# Refining a nanobody against a Pseudoalteromonas substrate-binding protein

The starting design is a 118-residue nanobody modelled against a periplasmic substrate-binding protein from Pseudoalteromonas. All structures and outcomes here are computed predictions, untested by experiment. Residues are numbered sequentially along each chain, not by an antibody scheme.

Target: MCRTFYTLIFILLCLDANANSKNLILGFIQDYPPYSYELNNQPKGRHVEQIIAISTTSGVAVDIEFYPVQQLLRKAVNGDIDGIVGLVYRDDRAEFLDYVLATKIDEVTVSLYTLKQKRNIDELINKKAILAAKIGFALNDDLHAKLNAKGVELYRFSDISIVLKLMESERIDGIIHSDNAITLENQYKNILFKSEEVLTSEPTYLTFSKTLNPVKVKLASKLSSALLDSKK

Starting nanobody: EVQLQASGGGLVQPGGSLRLSCAASGIISRIRFMSWYRQAPGKQREVVATISSGGRTKYQDSVEGRFTISRDMAKNTVYLQMNSLKPEDTAVYFCNAIVDFESWQEYWGQGTQVTVSS

Folding the sequences together gives this model.
């Protein structure tokens, strides 16, 4: 029932808390340091900290949940969560989500990853490198245009293990990816090296499902106002 | 579902030239990379030159400036022009393709012998 898992007596208290429709349920990208993650069952990260802060100043109670991006999107469309924190803007997402565009909540960084040693992007551009990105990873428009104008080829893959084989045979020179140190470090520790420079910094936003009931719309508006005030 | 046929090897004197050909057949629209590998006696197979579907070429340092990979799109054939050949270029040369179907797959042609000796 509740994450706290109380006894039968506390199950009755959990049932009362679960009936509380006045909390905003906000989803975060799971396993995504330094932005959003869990450590010892505690929510952590820069996106989480900002939401906790504005929840406190606005008086809007927030429940925090963690899921992969695709599950977050499905849950918001289905009304299972009220909003998603830390998404980059995309037109297709904005069909189902109301973005608080008045101010970003944070930024996520995109870097170059190479074998054997760190490389910078200008070095690879000068060699007219062949780069890879995962299928569905949207590059910043300016970065994408720069790569195209400089003759850098970009290939899309569903499976990073194949990209590593192609990098080992020197057919692919590097991977462009958002910074997710836990996933890349855990799977490919001492194999992939992140660039010193950040290629792009993408603004991330507080978003709300377009399916909110009127009570939740008022709470979302209060939280959004608190976010805007916090950036002054 | 991709077949590769390599040809053009032979015996040549140092400083000479050879042109290798690799004809691809089957479902060739999904080929993303075509490469030449070589394997000298007692050594591991190594990549010599690669051409991407976008036309980018890459070369092993020891052959850059001497070897040229190119393709004829109408014939679905990739060439390796080998100039200024040296005895250390003696090897069996193999054509390779990386193909994108549902997952990325690798295909090999038969080897063709190149021998550089006086």
């Amino acid at each position: 029932m509740c994450r706290t898992f109380y006894t039968l007596i506390f199950i009755l208290l959990c049932l009362d808390a679960n009936a509380n429709s006045k909390n905003l349920i906000l989803g975060f990208i799971q396993d995504y340091p330094p932005y959003s993650y869990e450590l010892n069952n505690q929510p952590k990260g820069r996106h989480v900290e900002q939401i906790i802060a504005i929840s406190t100043t606005s008086g809007v109670a927030v429940d925090i949940e963690f899921y992969p991006v695709q599950q977050l999107l499905r849950k918001a469309v289905n009304g299972d969560i009220d909003g998603i924190v830390g998404l980059v803007y995309r037109d297709d997402r904005a069909e189902f989500l109301d973005y608080v565009l008045a101010t970003k909540i944070d930024e996520v960084t995109v870097s170059l990853y190479t074998l054997k040693q760190k490389r910078n992007i200008d070095e690879l551009i000068n060699k007219k490198a062949i780069l890879a990105a995962k299928i569905g990873f949207a590059l910043n428009d300016d970065l994408h245009a720069k790569l195209n104008a400089k003759g850098v080829e970009l290939y899309r893959f569903s499976d990073i293990s194949i990209v590593l084989k192609l990098m080992e045979s020197e057919r692919i020179d590097g991977i462009i990816h958002s910074d997710n140190a836990i996933t890349l470090e855990n799977q490919y520790k001492n194999i992939l090296f992140k660039s010193e420079e950040v290629l792009t910094s993408e603004p991330t936003y507080l978003t709300f499902s377009k399916t909110l009931n009127p009570v939740k719309v008022k709470l979302a508006s209060k939280l959004s106002s608190a976010l805007l005030d916090s950036k002054k | 579902e991709v077949q590769l046929q390599a040809s053009g090897g032979g015996l040549v004197q140092p400083g000479g030239s050879l042109r290798l050909s690799c004809a691809a057949s089957g479902i060739i629209s999904r080929i993303r990379f075509m490469s030449w590998y070589r394997q000298a006696p007692g050594k591991q197979r190594e990549v010599v030159a690669t051409i991407s579907s976008g036309g980018r070429t890459k070369y092993q340092d020891s052959v850059e400036g001497r070897f040229t990979i190119s393709r004829d799109m109408a014939k679905n054939t990739v060439y390796l022009q080998m100039n200024s050949l040296k005895p250390e270029d003696t090897a069996v040369y193999f054509c390779n393709a990386i193909v994108d179907f549902e997952s990325w797959q690798e295909y090999w042609g038969q080897g063709t012998q190149v021998t550089v000796s006086s």

The nanobody meets the target with all three CDR loops and part of its framework. Target R171 is the hub, hydrogen-bonded by binder S35, Y37 and N96 and flanked by binder T50 and I98. Binder F33 rests against target I130, Y155, L166, R171 and I172, while binder W104 covers target I162 and L166 on a helix. CDR2 adds polar contacts, including a salt bridge from binder K58 to target D173. Each variant is compared with its parent, the best design up to that point.

1. The first variant combines S52E in CDR2 with W104P in CDR3. The serine hydrogen-bonds to target E153, and the tryptophan lies against target I162 and L166. The variant is expected to be a weaker binder, so the parent stays. Its position on the target cannot be modelled reliably. Glutamate may repel E153, and proline gives up a broad nonpolar surface, but the two effects cannot be separated.

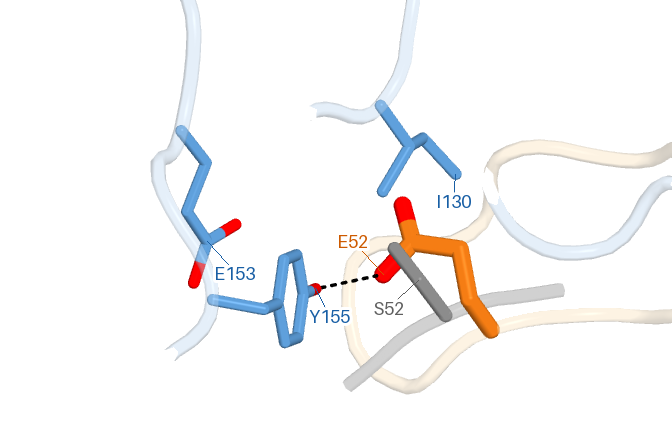
Binder mutation S52E, with the old side chain gray, the new one orange, and target I130, E153 and Y155 blue. In every panel, a dashed line is a polar contact in that particular model; a bond that most other predictions lack is treated as absent in the text.

2. G54D replaces a CDR2 glycine that grazes target E153 and Y155, while N96F replaces a CDR3 hydrogen-bond partner of target R171. A weaker binder is expected, and neither mutation is kept. No dependable binding geometry emerges. The aspartate could be too near the acidic E153, or the phenyl ring could crowd R171 while offering it no hydrogen bond.

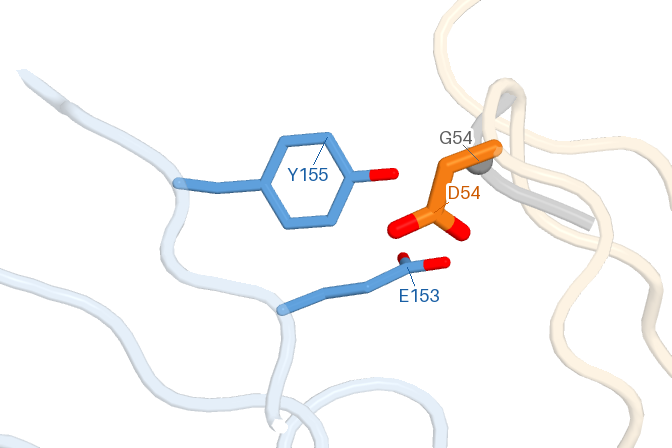
G54D near target E153 and Y155, with the variant laid onto the parent's pose.

3. R32F changes a CDR1 arginine that leans on target Y155. This variant is expected to be a weaker binder than the parent and is dropped. Its placement is too uncertain to assign contacts. Although two aromatic rings can stack well, a rigid phenyl group may fit this spot less easily than a flexible chain.

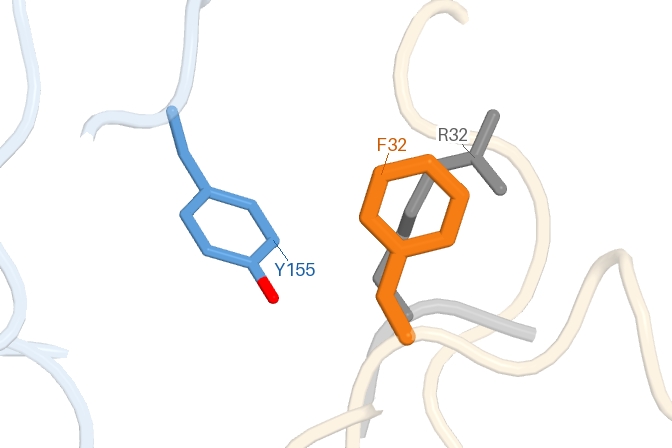
R32F beside target Y155.

4. S35D and S53V alter serines that hydrogen-bond to the target, the first from CDR1 to R171 and the second from CDR2 to Y155. Together they are expected to make a weaker binder, with no clear docking position, and the parent is retained. Aspartate might seem a natural partner for arginine, but burying a charge is costly unless the geometry is close to ideal. Valine's branched, nonpolar side chain could also be responsible.

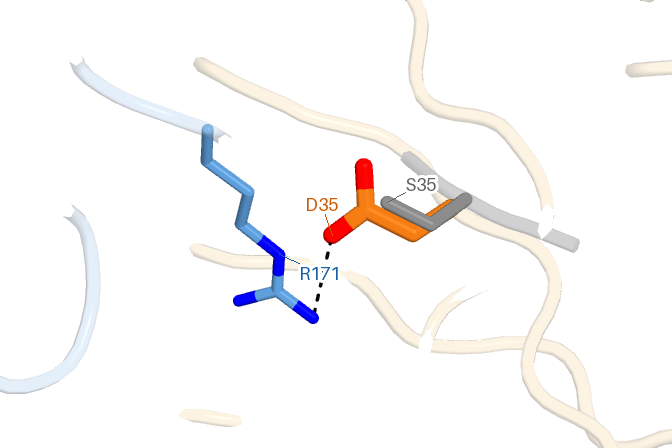
S35D beside target R171.

5. In CDR3, N96S shortens the side chain that hydrogen-bonds to target R171, and W104Q replaces the ring covering target I162 and L166. The expectation is a weaker binder, so both are discarded. The modelled complex is unreliable, but serine may fall short of R171, and glutamine is probably a poor cover for a hydrophobic patch.

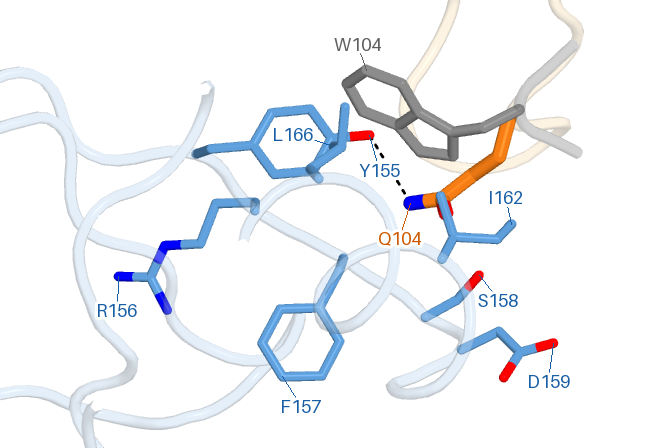
W104Q among target Y155, R156, F157, I162 and L166.

6. R56Q changes a CDR2 arginine that lies along target K128 and I130 and hydrogen-bonds to the backbone of target G151. The variant is expected to be a stronger binder and becomes the parent. In this model glutamine keeps only the I130 contact, so added contacts do not explain the gain. Removing a positive charge beside K128 may relieve repulsion.

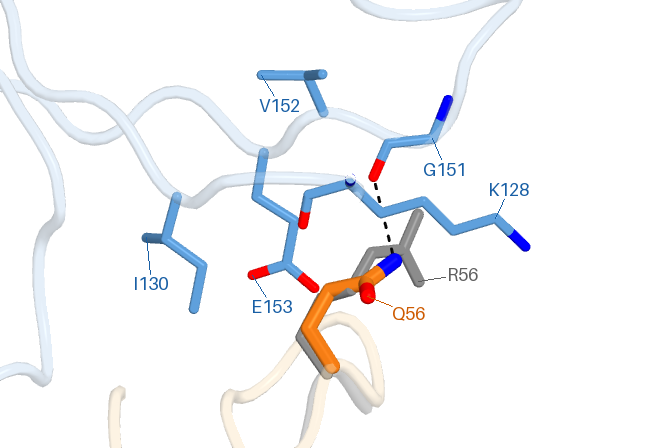
R56Q with target K128, I130, G151 and E153.

7. T50E and S52N both fall in CDR2, where the threonine touches target R171 and the serine hydrogen-bonds to target E153. The result is expected to be a much weaker binder and is set aside. It cannot be placed with confidence. Both new side chains are larger, so crowding at either site might outweigh any attraction between glutamate and R171.

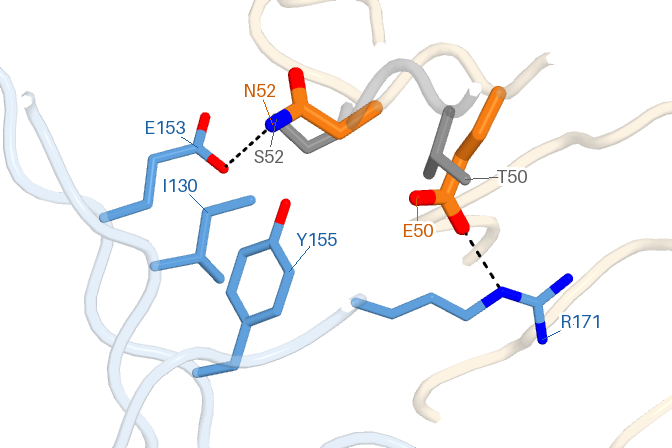
T50E and S52N with target I130, E153, Y155 and R171.

8. R32L puts leucine in place of the CDR1 arginine resting on target Y155. A much stronger binder is expected, and L32 joins Q56 in the parent. Leucine keeps the Y155 contact while the surrounding interface shifts. The backbone of binder G54 gains a hydrogen bond to target Y155, binder W104 reaches target R156, and binder F33 regains target L166, although binder F33 and I98 lose touch with target R171. Since phenylalanine fared poorly here, the benefit probably comes from leucine's compact aliphatic shape rather than hydrophobicity alone.

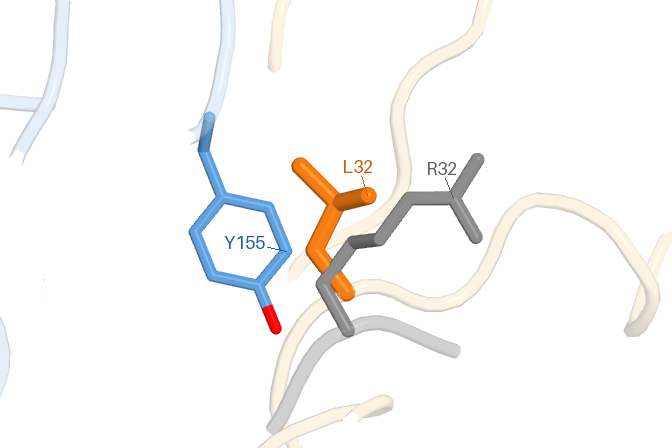
R32L beside target Y155.

9. I28T changes a CDR1 residue with no lasting target contact. It comes with K58R in CDR2, whose lysine now touches target I130 and R171 and forms a salt bridge with target D173. This variant is expected to be a stronger binder, and both mutations are carried forward. Arginine keeps the I130 contact and the salt bridge and adds a hydrogen bond to the backbone of target E170, while binder F33 returns to target R171. The guanidinium group's ability to serve several partners is a plausible cause, though a contribution from T28 cannot be excluded.

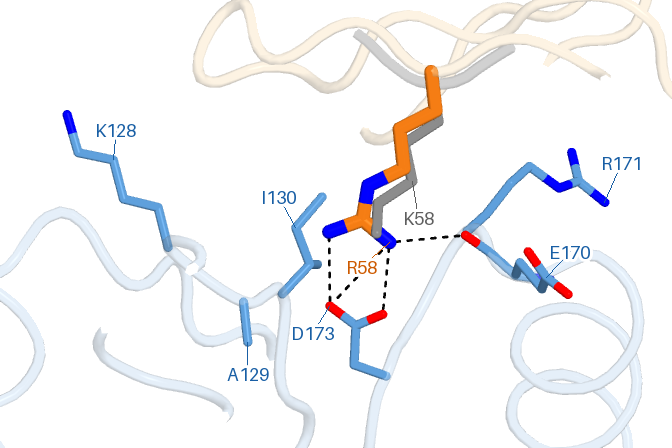
K58R with target I130, E170, R171 and D173.

10. L32R restores the original arginine where leucine sits against target Y155. The reversion is expected to be a weaker binder, so leucine stays. Arginine still contacts Y155, and the backbone of binder E102 gains a hydrogen bond to target S158, but binder N96 loses its bond to target R171. Position 32 seems to influence how the wider interface seats.

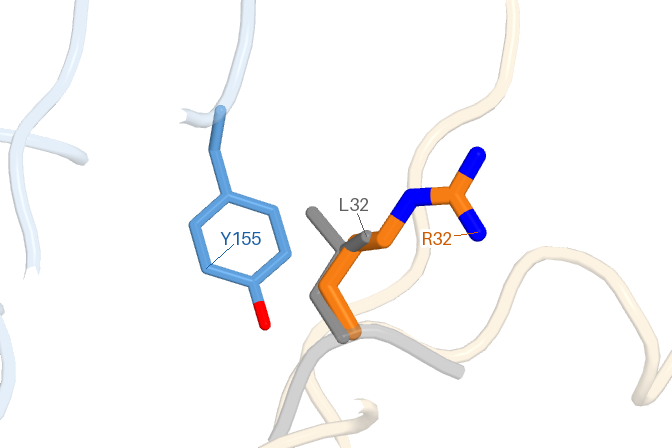
L32R beside target Y155.

11. S103N lengthens a CDR3 serine that only brushes target S158. The variant is expected to bind about as well as the parent and is not adopted. Asparagine forms a hydrogen bond to S158, but at the rim of an interface such a bond may simply replace one with water.

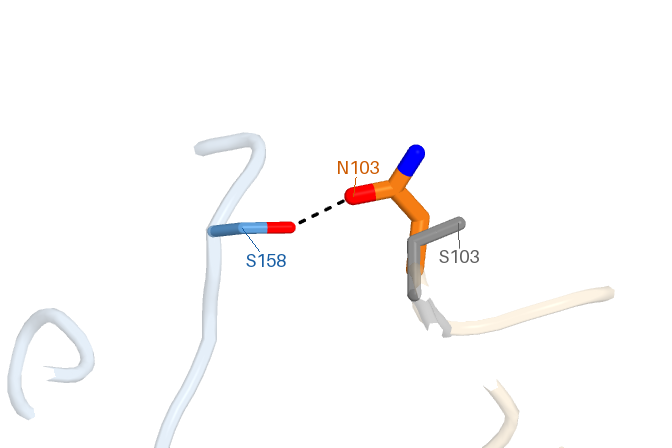
S103N beside target S158.

12. S53N replaces the CDR2 serine that hydrogen-bonds to target Y155. Expected binding is essentially unchanged, and the parent stands. Asparagine lies against Y155 without the hydrogen bond, suggesting that this bond is dispensable when a polar side chain maintains the contact.

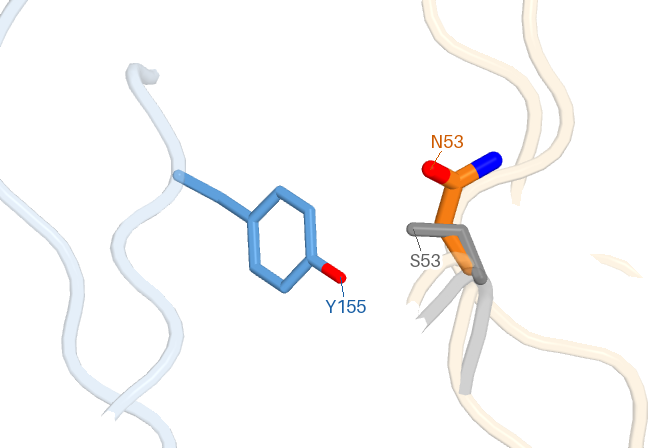
S53N beside target Y155.

13. R30Y changes a CDR1 arginine in marginal contact with target Y155. R58T, made with it, replaces the arginine that engages target I130, D173 and the E170 backbone. This pair is expected to yield a much weaker binder and is rejected. No trustworthy model of the complex results. Threonine is short and uncharged, so loss of the salt bridge is a likely cause, although the tyrosine is never tested alone.

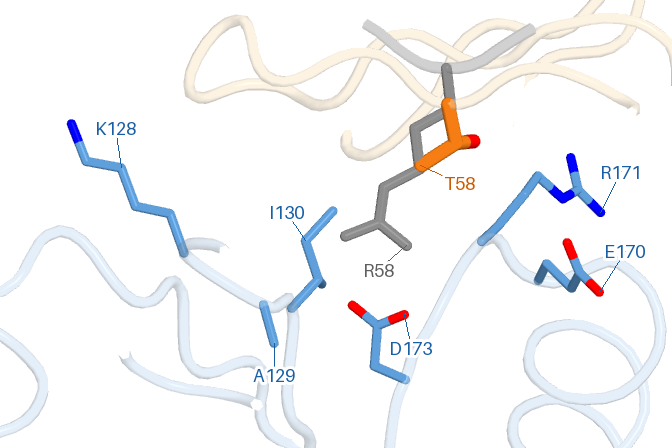
R58T with target I130, E170, R171 and D173.

14. S52F and G55F bring two phenyl rings into CDR2, where the serine hydrogen-bonds to target E153 and the glycine skims the same residue. The variant is expected to be a much weaker binder, and the parent is kept. Binder F52 gives up the hydrogen bond and settles on target I130 and R171, the very contacts that binder F33 loses. Binder F55 remains peripheral. The ring at 52 therefore appears to displace F33, though the paired mutations leave this an inference.

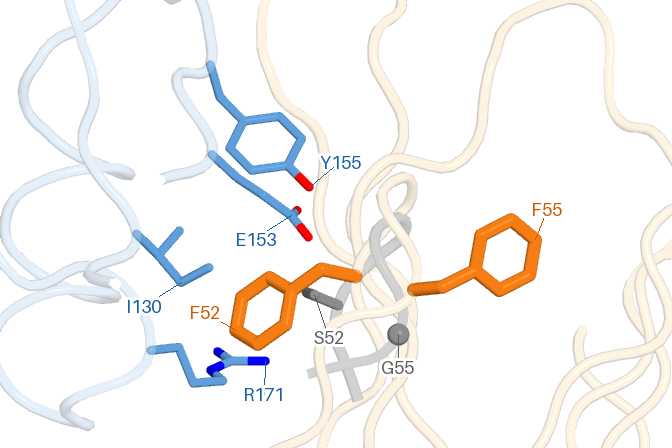
S52F and G55F with target I130, E153, Y155 and R171.

15. G55H alone changes the glycine at the fringe of target E153. It is expected to make neither a stronger nor a weaker binder, so glycine remains. Histidine hardly reaches E153 either. That a ring is tolerated here points toward position 52 as the trouble in the previous variant.

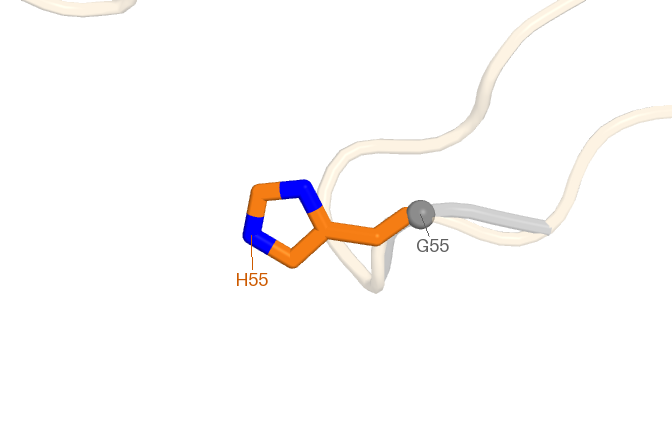
G55H, with no target residue near enough to be drawn.

The best design is variant 9, which carries I28T, R32L, R56Q and K58R. It is expected to be a much stronger binder than the starting design, and its interface is predicted with moderate confidence.

Final nanobody: EVQLQASGGGLVQPGGSLRLSCAASGITSRILFMSWYRQAPGKQREVVATISSGGQTRYQDSVEGRFTISRDMAKNTVYLQMNSLKPEDTAVYFCNAIVDFESWQEYWGQGTQVTVSS

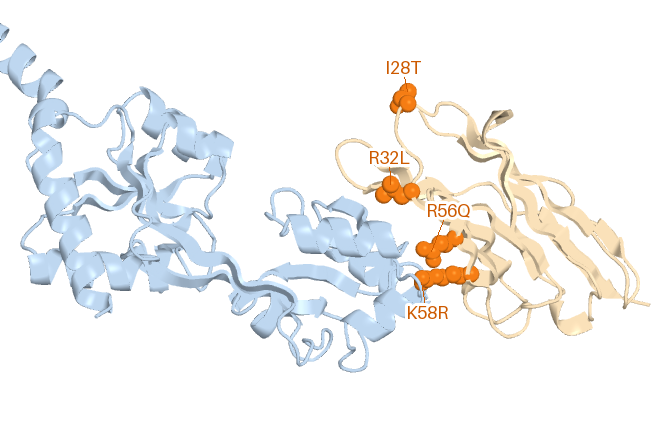
The whole final complex, with the target pale blue, the binder pale orange, and side chains that differ from the start as orange spheres.

The predictions favor a binder that surrounds target R171 with neutral hydrogen-bonding groups and covers the nonpolar surface next to it. Binder S35, Y37 and N96 supply those groups, with T50 alongside. Binder F33, I98 and W104 supply the cover, and in the final model the tryptophan extends from the target's Y155–F157 strand to I162, V163 and L166 on the helix. Binder E106 also forms a salt bridge with target K165.

Around this core, the predictions favor a compact aliphatic residue at binder position 32, against target Y155, and a small hydrogen-bonding one at 52, facing target E153. Position 56 suits neutral glutamine, which in the final model hydrogen-bonds to target E153 and the K128 backbone. Position 58 suits a long, positive side chain that reaches target D173. The single mutations at binder 53, 55 and 103 make little difference.

At position 32, phenylalanine and arginine are both disfavored. The remaining cautions rest on paired mutations and are less certain: avoid enlarging binder residue 52, placing acids near target E153 or R171, replacing binder N96 or W104, and removing the positive charge at binder position 58.